Client: The target is a tetratricopeptide repeat protein from an unclassified Myxococcus.
Target sequence: MRLEREGQVDRAIDVLTRAIAQAPEAAVLYSKLALILVHQRKDYRRAVELLERAVALEPNHPVFQQNLLKVTGLAAASPGPRKEEKRGLFARLTGRRS
Starting nanobody, numbered sequentially along the chain: QVQLVESGGALVQPGGSLRLSCAASGFTSSPTYVRWYRQAPGKEREWVAGMFAFSGSTSYEDSVKGRFTISRDDARNTVYLQMNSLKPEDTAVYYCNVASVDQYWGQGTQVTVSS

Folding the sequences together gives this model.
């Protein structure tokens, strides 16, 4: 059961990745892939990258904006790589180059 | 208490330049993105420019590309919109929008380009 579900998730990720390659301006595809990564892999950093692409393609889309806010909050609350302390209002979440 | 204060709006001739500022205070977490919107008389508010916190990337509405630049000063918690080659159609109230946990808006600053 759990392994079958993991295989279905991997297939969904592959399908969406290929769909993005064929339609790189379809904002909804980035949002869909991001949400799968959030719910099924807890990969919040990759999901933020994808949601930024969705919001850049459709800046006024309320659902994409809301999802980006939510997932950014999950990334900030998650135990993971050290988050770089912001020196002000607007700082990057990326770490240093290793 | 979160507060956004825009400033720098003025009356300017076509072809002129202005720099708008959005000073932010009261935030307890880093923003997810910052944007500028504008609203001309009788029109709906429209997105103008944005900057994402994670990637640092910027984006612009087509009619302002090459003329407007969004930037920031992290030490002052301030976001800027540099507006060059201003046109009468740029006349509007300009609003700062910051997304951090929730959406936050300033009260706006008036830009008037007289022809």
């Amino acid at each position: 059961m759990r392994l079958e579900r993991e295989g279905q998730v991997d297939r969904a990720i592959d399908v969406l990745t290929r769909a993005i390659a064929q339609a790189p301006e379809a904002a909804v595809l980035y949002s869909k892939l991001a949400l799968i990564l959030v719910h099924q892999r807890k990969d919040y950093r990759r999901a933020v990258e994808l949601l930024e692409r969705a919001v850049a393609l459709e800046p006024n889309h309320p659902v994409f904006q809301q999802n980006l806010l939510k997932v950014t909050g999950l990334a900030a609350a998650s135990p993971g790589p050290r988050k770089e302390e912001k020196r002000g209002l607007f700082a990057r979440l990326t770490g240093r180059r290793s | 208490q979160v507060q956004l204060v825009e400033s720098g709006g003025a009356l300017v001739q076509p072809g002129g330049s202005l720099r708008l500022s959005c000073a932010a205070s009261g935030f307890t977490s880093s923003p997810t993105y910052v944007r500028w919107y504008r609203q001309a008389p009788g029109k709906e508010r429209e997105w103008v420019a944005g900057m994402f916190a994670f990637s640092g990337s910027t984006s612009y509405e087509d009619s302002v590309k090459g003329r407007f630049t969004i930037s920031r000063d992290d030490a002052r918690n301030t976001v800027y919109l540099q507006m060059n080659s201003l046109k009468p159609e740029d006349t509007a109230v300009y609003y700062c929008n910051v997304a951090s946990v929730d959406q936050y808006w300033g009260q706006g600053t008036q830009v008037t380009v007289s022809s």
All structures and effects here are computed, not measured: each verdict comes from how a structure prediction model scores the interface, not from a binding assay.

Client: The first mutant pairs T32V, in CDR1, with V101K, in CDR3. What do the predictions say?

Consultant: The pair is predicted to improve binding, so both swaps are carried into the parent sequence. Thr32 rests against the target's Leu68, Leu69 and Thr72, and Val32 keeps all three contacts. At 101, either residue only grazes Leu69. Valine is less polar than threonine, which may suit the two leucines better, but the swaps come together and neither can be credited alone.

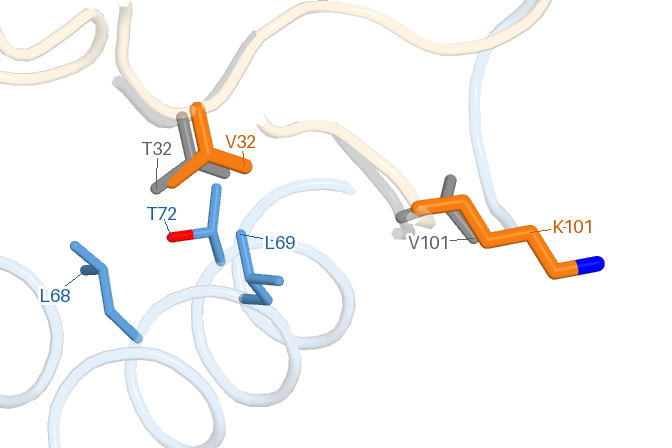
Close-up of T32V and V101K, with the old side chains gray, the new ones orange and the target's Leu68, Leu69 and Thr72 blue. Throughout, dashed lines are the polar contacts of just the one model drawn; the description keeps to bonds found in a majority of the models.

Client: Now R35Q in CDR1 with Q103Y in CDR3. How does that mutant fare?

Consultant: It is strongly disfavored by the calculation, and the parent sequence stays as it was. In the parent, the Arg35 side chain hydrogen-bonds to the backbone of the target's Pro59 and lies against that residue, while Gln103 lightly touches Gln65 and Leu69. The mutant gives no reliable arrangement, so there are no new contacts to read. Glutamine lacks arginine's positive charge and is shorter, which may weaken the hold on Pro59. The share owed to Tyr103 is unknown.

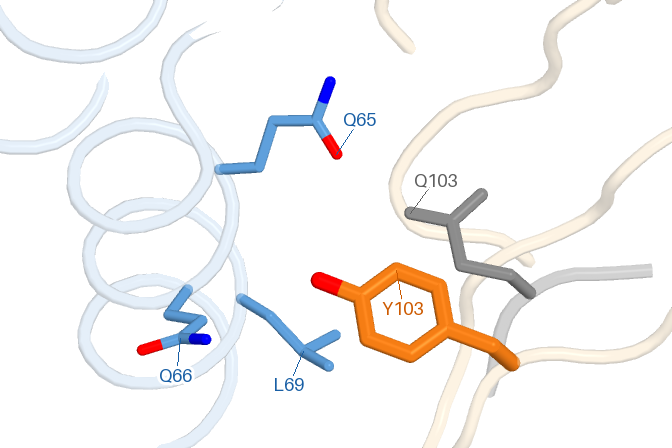
Close-up of Q103Y, with the target's Gln65, Gln66 and Leu69.

Client: What about Y33M in CDR1 together with F54N in CDR2?

Consultant: Predicted affinity is lower, and neither swap is kept. Met33 does well on contacts: Tyr33 sits on the target's Leu68, and methionine reaches both Leu68 and Leu69. Position 54 loses more. Phe54 packs against Arg45, Val48 and Glu49 and makes a backbone hydrogen bond to Glu52, whereas Asn54 only brushes Glu52. Small, polar asparagine is probably a poor stand-in for a broad aromatic ring here. Arg35 also trades its contacts with Pro59 for a hydrogen bond to Gln65, and the binder's Tyr37 loses its hydrogen bond to Asn60. The pair doesn't show which swap costs more.

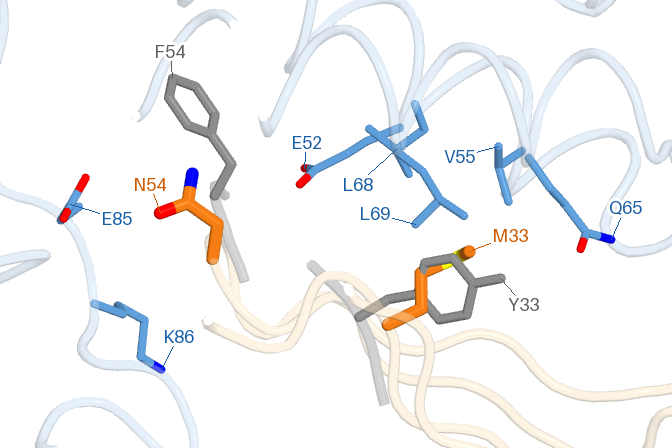
Close-up of F54N and Y33M, with nearby target residues including Glu52, Val55, Gln65, Leu68 and Leu69.

Client: Then F54V, on its own. Does valine serve in that CDR2 position?

Consultant: This swap is disfavored by the calculation, and Phe54 stays. With nothing else changed, the effect belongs to position 54. Val54 keeps no steady contact with the target, giving up Arg45, Val48, Glu49 and the backbone hydrogen bond to Glu52. The neighboring Ser55 loses its own backbone hydrogen bond to Glu52 as well. Valine is apolar but much smaller than phenylalanine, so it is probably too short to fill the same space.

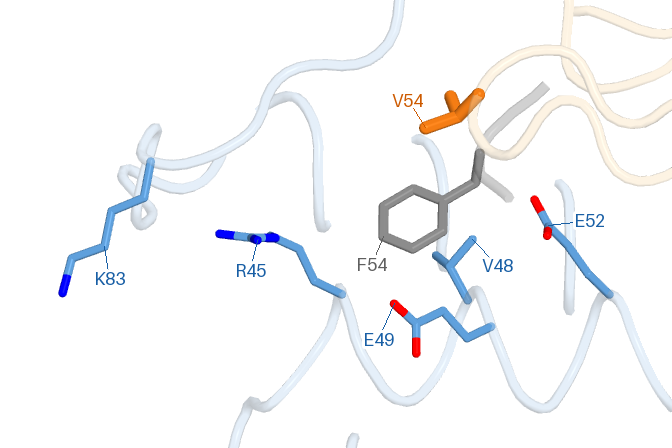
Close-up of F54V, with the target's Arg45, Val48, Glu49, Glu52 and Lys83.

Client: How does the calculation treat T28Y, in CDR1, with A99L, in CDR3?

Consultant: Predicted affinity is essentially unchanged, so the parent sequence is kept. Neither Thr28 nor Tyr28 holds a steady contact. Ala99 packs against the target's Leu69, while the larger Leu99 only skims Gln65 and Leu69. The binder also shifts: Tyr33 leaves Leu68 for Val55, Val32 loses Leu68, Arg35 gains a hydrogen bond to Gln65, and Met51 gains Phe90 as Pro31 loses it. These gains and losses may roughly cancel. Extra apolar bulk at 99 brings no visible benefit.

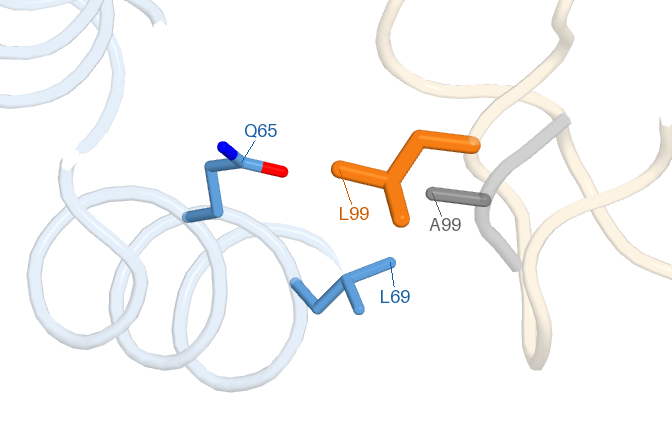
Close-up of A99L, with the target's Gln65 and Leu69.

Client: And S29N with R35V, both in CDR1?

Consultant: The mutant is predicted to impair binding, and the parent sequence stands. Position 29 has no steady contact before or after. Position 35 changes a good deal: Arg35 hydrogen-bonds to the backbone of the target's Pro59 and packs on it, while Val35 holds nothing steadily. The pose moves, and Tyr37 loses its hydrogen bond to Asn60. Valine's side chain cannot hydrogen-bond, which plausibly explains much of the loss, though S29N is not tested separately.

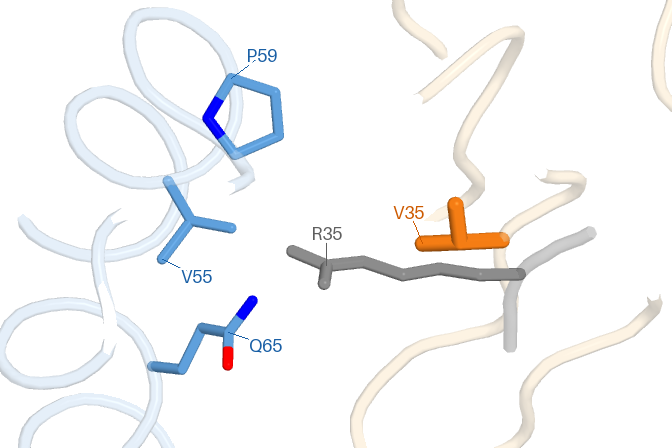
Close-up of R35V, with the target's Val55, Pro59 and Gln65.

Client: Consider S55R in CDR2 alongside V98L in CDR3. What is the verdict?

Consultant: Predicted affinity is much lower, and both swaps are dropped. Ser55 hydrogen-bonds to the target's Glu52 through its backbone and again through its side chain. Val98 has no steady contact to lose. The model finds no dependable pose for the mutant, so the fate of those bonds can't be read. Arginine's charge is opposite to that of Glu52, yet its side chain is far bulkier than serine's, and the site may not accommodate it. V98L could also contribute.

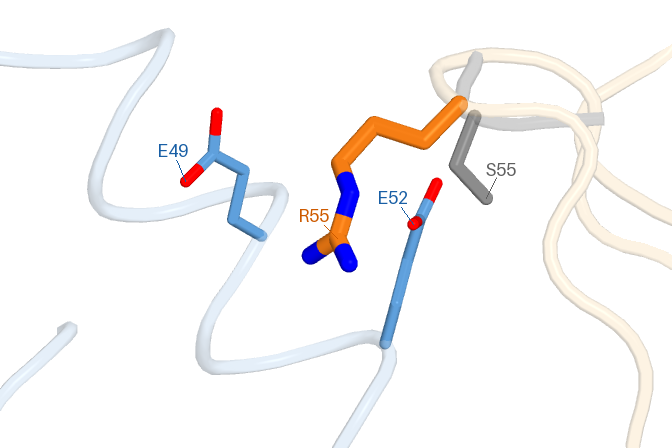
Close-up of S55R, with the target's Glu49 and Glu52.

Client: Next, V34K in CDR1 with K101V in CDR3, which puts the starting valine back at 101. What happens?

Consultant: This pair is favored by the calculation, and the parent sequence now carries Lys34 and Val101 along with Val32. The contacts don't explain why. Val34 packs on the target's Phe90, but Lys34 has no steady contact, and Pro31 loses Phe90 too as the pose shifts. Position 101 merely grazes Leu69 with either residue. The gain can't be assigned to one swap, and it arrives despite fewer contacts with Phe90.

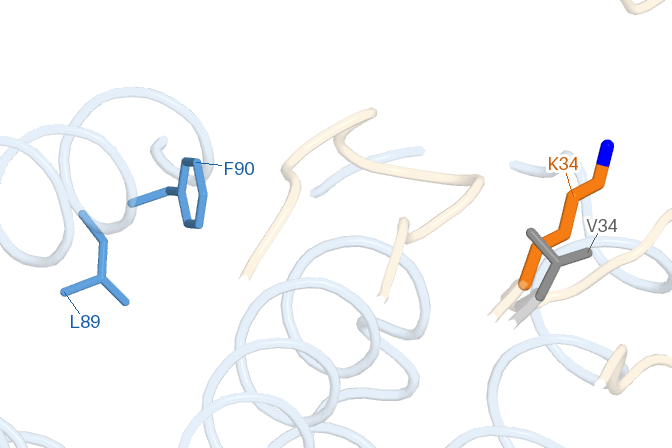
Close-up of V34K, with the target's Leu89 and Phe90.

Client: Does histidine work at 35? The mutant is R35H in CDR1 plus S59M in CDR2.

Consultant: It is strongly disfavored by the calculation, and Arg35 and Ser59 remain. Arg35 grips the target's Pro59 through a hydrogen bond to its backbone and by packing; Ser59 lightly touches Ala56. No trustworthy pose emerges for the mutant. Histidine can hydrogen-bond, but it is shorter than arginine and may not reach as well. Met59 changes at the same time, so the blame can't be divided.

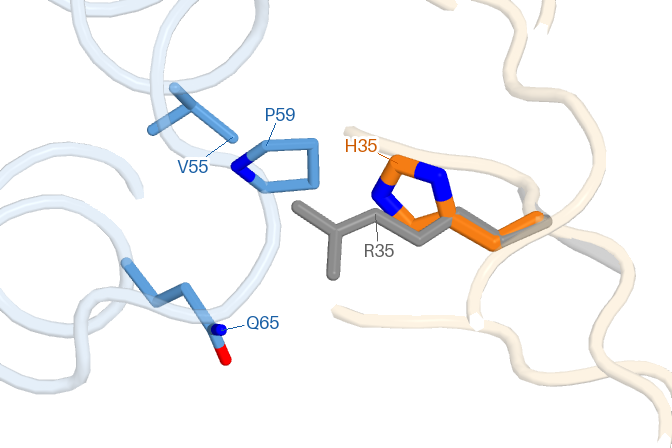
Close-up of R35H, laid onto the earlier design's pose, with the target's Val55, Pro59 and Gln65.

Client: Two neighbors in CDR2, then: A53P and F54R.

Consultant: Together they are predicted to impair binding severely, and the parent sequence is unchanged. Ala53 only brushes the target's Glu52. Phe54 covers Arg45, Val48 and Glu49 and adds a backbone hydrogen bond to Glu52. The mutant yields no convincing pose. Arginine brings a charge in place of an apolar aromatic ring, which may be a poor match for Val48 and sits uneasily with the like charge of Arg45. Proline's effect is not isolated.

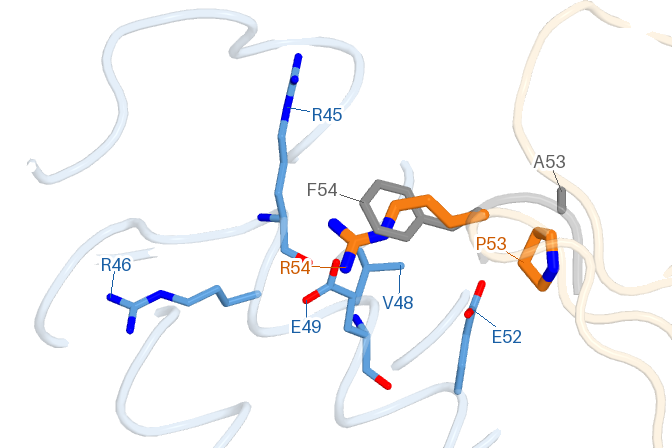
Close-up of F54R and A53P, laid onto the earlier design's pose, with the target's Arg45, Arg46, Val48, Glu49 and Glu52.

Client: What does the calculation make of S59M in CDR2 with D102S in CDR3?

Consultant: Predicted affinity falls sharply, and neither swap is adopted. Contacts alone would not suggest so large a drop. Ser59 just touches the target's Ala56, and Met59 packs on it more fully; position 102 has no steady contact either way. The one listed loss is Arg35's packing on Pro59. That may matter, but it hardly accounts for the whole effect, and the pair leaves open which swap is responsible.

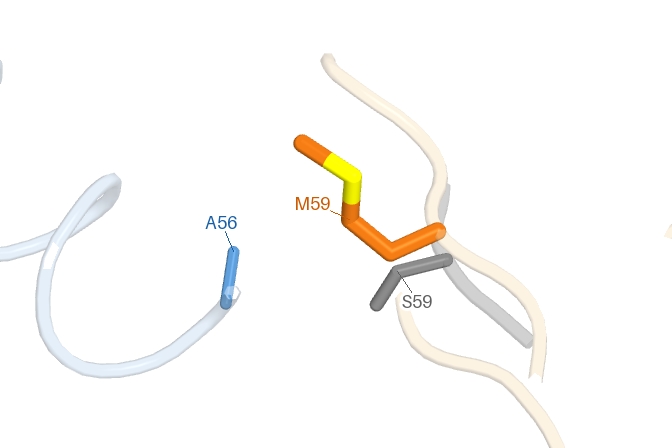
Close-up of S59M, with the target's Ala56.

Client: And S55A with S59E, both in CDR2?

Consultant: The mutant is strongly disfavored by the calculation, so both serines stay. Ser55 bonds to the target's Glu52 with both backbone and side chain, while Ser59 makes only slight contact with Ala56. Again there is no reliable pose to compare. Alanine has no hydroxyl, so it cannot replace the side-chain hydrogen bond to Glu52, a likely part of the cost. Glu59 may add to it.

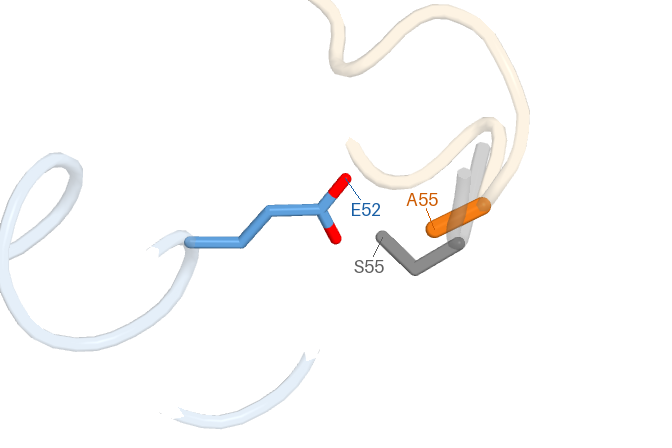
Close-up of S55A, laid onto the earlier design's pose, with the target's Glu52.

Client: Y33F, a single swap in CDR1, removes one hydroxyl. What is its effect?

Consultant: It is predicted to improve binding by a large margin, and Phe33 joins the parent sequence. The effect can be assigned to this position, since nothing else changes. Tyr33 hydrogen-bonds to the target's Gln65 and packs on Leu68. Phe33 gives up that bond but keeps Leu68, while Arg35 gains a hydrogen bond to Gln65 and loses its packing on Pro59. A fully apolar ring probably suits Leu68 better, with Gln65 still engaged by Arg35.

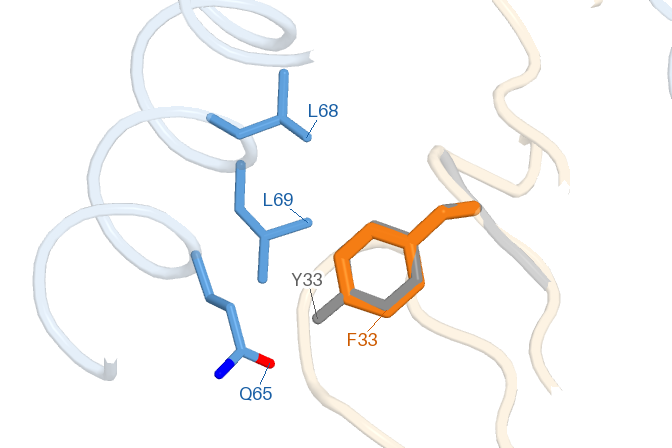
Close-up of Y33F, with the old binder laid onto the new pose and the target's Gln65, Leu68 and Leu69.

Client: Turning to CDR3, how do S100E and Q103T do together?

Consultant: Predicted affinity is much lower, and the parent sequence holds. Residue 100 just touches the target's Leu69, as serine or as glutamate. Gln103 hydrogen-bonds to Gln65, but Thr103 has only a glancing contact with Leu69. Losing that bond is a likely cost, since threonine is shorter than glutamine. A negative charge beside Leu69 might also hurt, and the two effects are not separated.

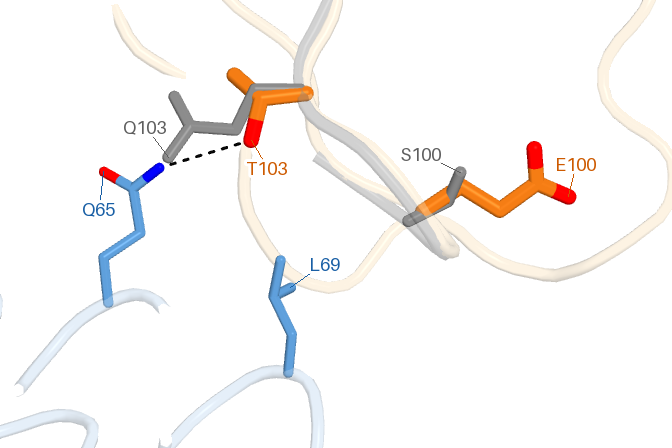
Close-up of Q103T and S100E, with the old binder laid onto the new pose and the target's Gln65 and Leu69.

Client: What if 33 becomes threonine? The mutant is F33T in CDR1 with S57G in CDR2.

Consultant: That is predicted to impair binding severely, and Phe33 and Ser57 are retained. Phe33 packs on the target's Leu68; Ser57 makes only a faint contact with Glu52. The model offers no confident arrangement for the mutant. Threonine is small and partly polar, so it probably covers Leu68 poorly, though S57G might also play a part.

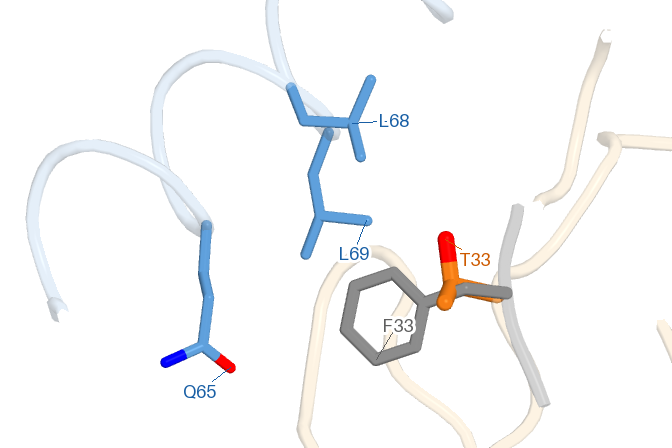
Close-up of F33T, laid onto the earlier design's pose, with the target's Gln65, Leu68 and Leu69.

Client: F54L, alone, keeps an apolar side chain in CDR2. Is that enough?

Consultant: The swap is disfavored by the calculation, and Phe54 remains. Leu54 retains much: it still packs on the target's Arg45 and Val48 and keeps the backbone hydrogen bond to Glu52. What goes is the packing on Glu49. Leucine is apolar but lacks the flat aromatic ring, so it probably covers this helix less completely. As a single swap, it ties the loss to position 54.

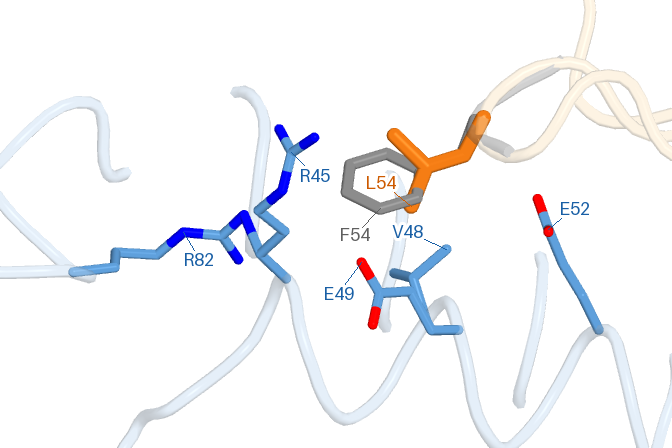
Close-up of F54L, with the target's Arg45, Val48, Glu49, Glu52 and Arg82.

Client: Can lysine replace the arginine? This one is R35K in CDR1 with Q103S in CDR3.

Consultant: Predicted affinity is lower, and the parent sequence is kept. Lys35 preserves both of Arg35's hydrogen bonds, to the backbone of the target's Pro59 and to Gln65. Ser103, however, loses Gln103's bond to Gln65 and has no steady contact. The pose shifts as well: Phe33 moves from Leu68 to Leu69, and Tyr37 gains a hydrogen bond to the backbone of Pro59. Serine's short side chain may be the weaker link, but a cost from lysine can't be excluded.

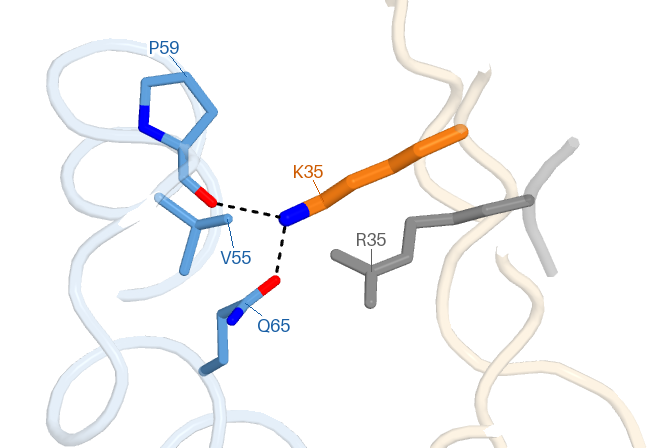
Close-up of R35K, with the target's Val55, Pro59 and Gln65.

Client: How about F52Y and F54L, both in CDR2?

Consultant: The pair is strongly disfavored by the calculation, and both phenylalanines stay. Phe52 packs on the target's Glu52, Val55, Ala56 and Leu68; Tyr52 keeps only Glu52 and Ala56. Leu54 holds all of Phe54's listed contacts here, and Tyr37 gains a hydrogen bond to the backbone of Pro59. F54L alone costs less on this same parent, so F52Y appears to add a penalty of its own. Its polar hydroxyl may fit poorly near Val55 and Leu68.

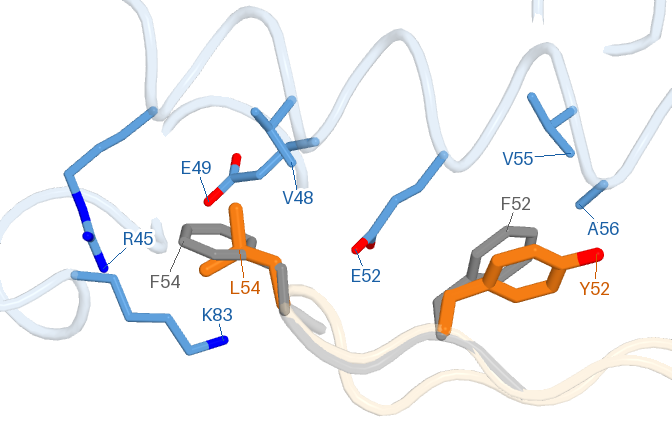
Close-up of F54L and F52Y, with the old binder laid onto the new pose and target residues including Arg45, Val48, Glu52, Val55 and Ala56.

Client: And R35Y in CDR1 with S55G in CDR2?

Consultant: Predicted affinity drops heavily, and neither swap is carried forward. Arg35 hydrogen-bonds to the backbone of the target's Pro59 and to Gln65, while Ser55 bonds twice to Glu52. No dependable pose is found for the mutant. Glycine has no side chain to bond with Glu52, and tyrosine lacks arginine's charge; either could matter, and the pair doesn't separate them.

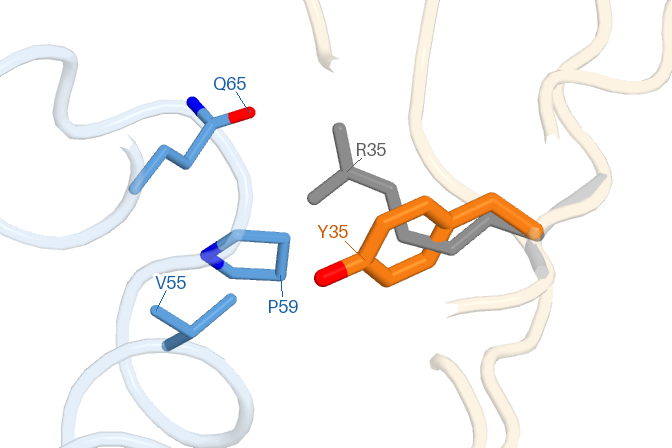
Close-up of R35Y, laid onto the earlier design's pose, with the target's Val55, Pro59 and Gln65.

Client: Which sequence comes out best overall?

Consultant: The best is the parent sequence as it now stands, with T32V, Y33F and V34K relative to the start and the original Val101. Its predicted affinity is much higher than the starting design's.
Best design: QVQLVESGGALVQPGGSLRLSCAASGFTSSPVFKRWYRQAPGKEREWVAGMFAFSGSTSYEDSVKGRFTISRDDARNTVYLQMNSLKPEDTAVYYCNVASVDQYWGQGTQVTVSS

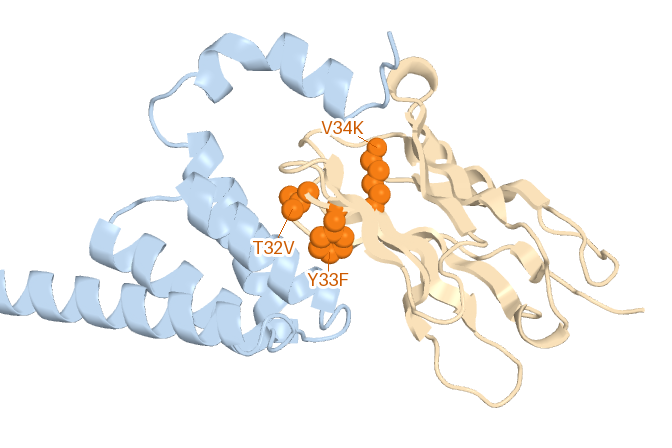
The whole final complex, target pale blue and binder pale orange, with the side chains that differ from the start as orange spheres.

Client: So what does this target want from a binder?

Consultant: The predictions favor apolar side chains over the helix surface, framed by a few well-placed hydrogen bonds. Position 54 wants phenylalanine, packed on Arg45, Val48 and Glu49: valine and leucine each do worse alone, and asparagine and arginine do worse in pairs. Position 33 also favors phenylalanine, against Leu68. Removing tyrosine's hydroxyl is the clearest gain, while the mutants with methionine or threonine there lose. Phe52 looks worth keeping over Glu52, Val55, Ala56 and Leu68.

Arg35 serves Pro59 and Gln65, and every mutant that replaces it scores lower, though always with a second swap present. Ser55, bonded to Glu52, shows the same pattern with arginine, alanine and glycine, so a small side chain able to hydrogen-bond seems best. Gln103 is probably valuable for its bond to Gln65. Val32 suits Leu68 and Leu69, but its benefit, like that of Lys34, comes from a paired mutant, and Lys34 has no contact to explain it.

The predictions advise against shrinking or charging position 54, adding polarity at 33 or 52, and disturbing Ser55. Changes at Ser59 also look risky, even where methionine gains contact. More contact is not always better: at 99, leucine in place of alanine brings no gain.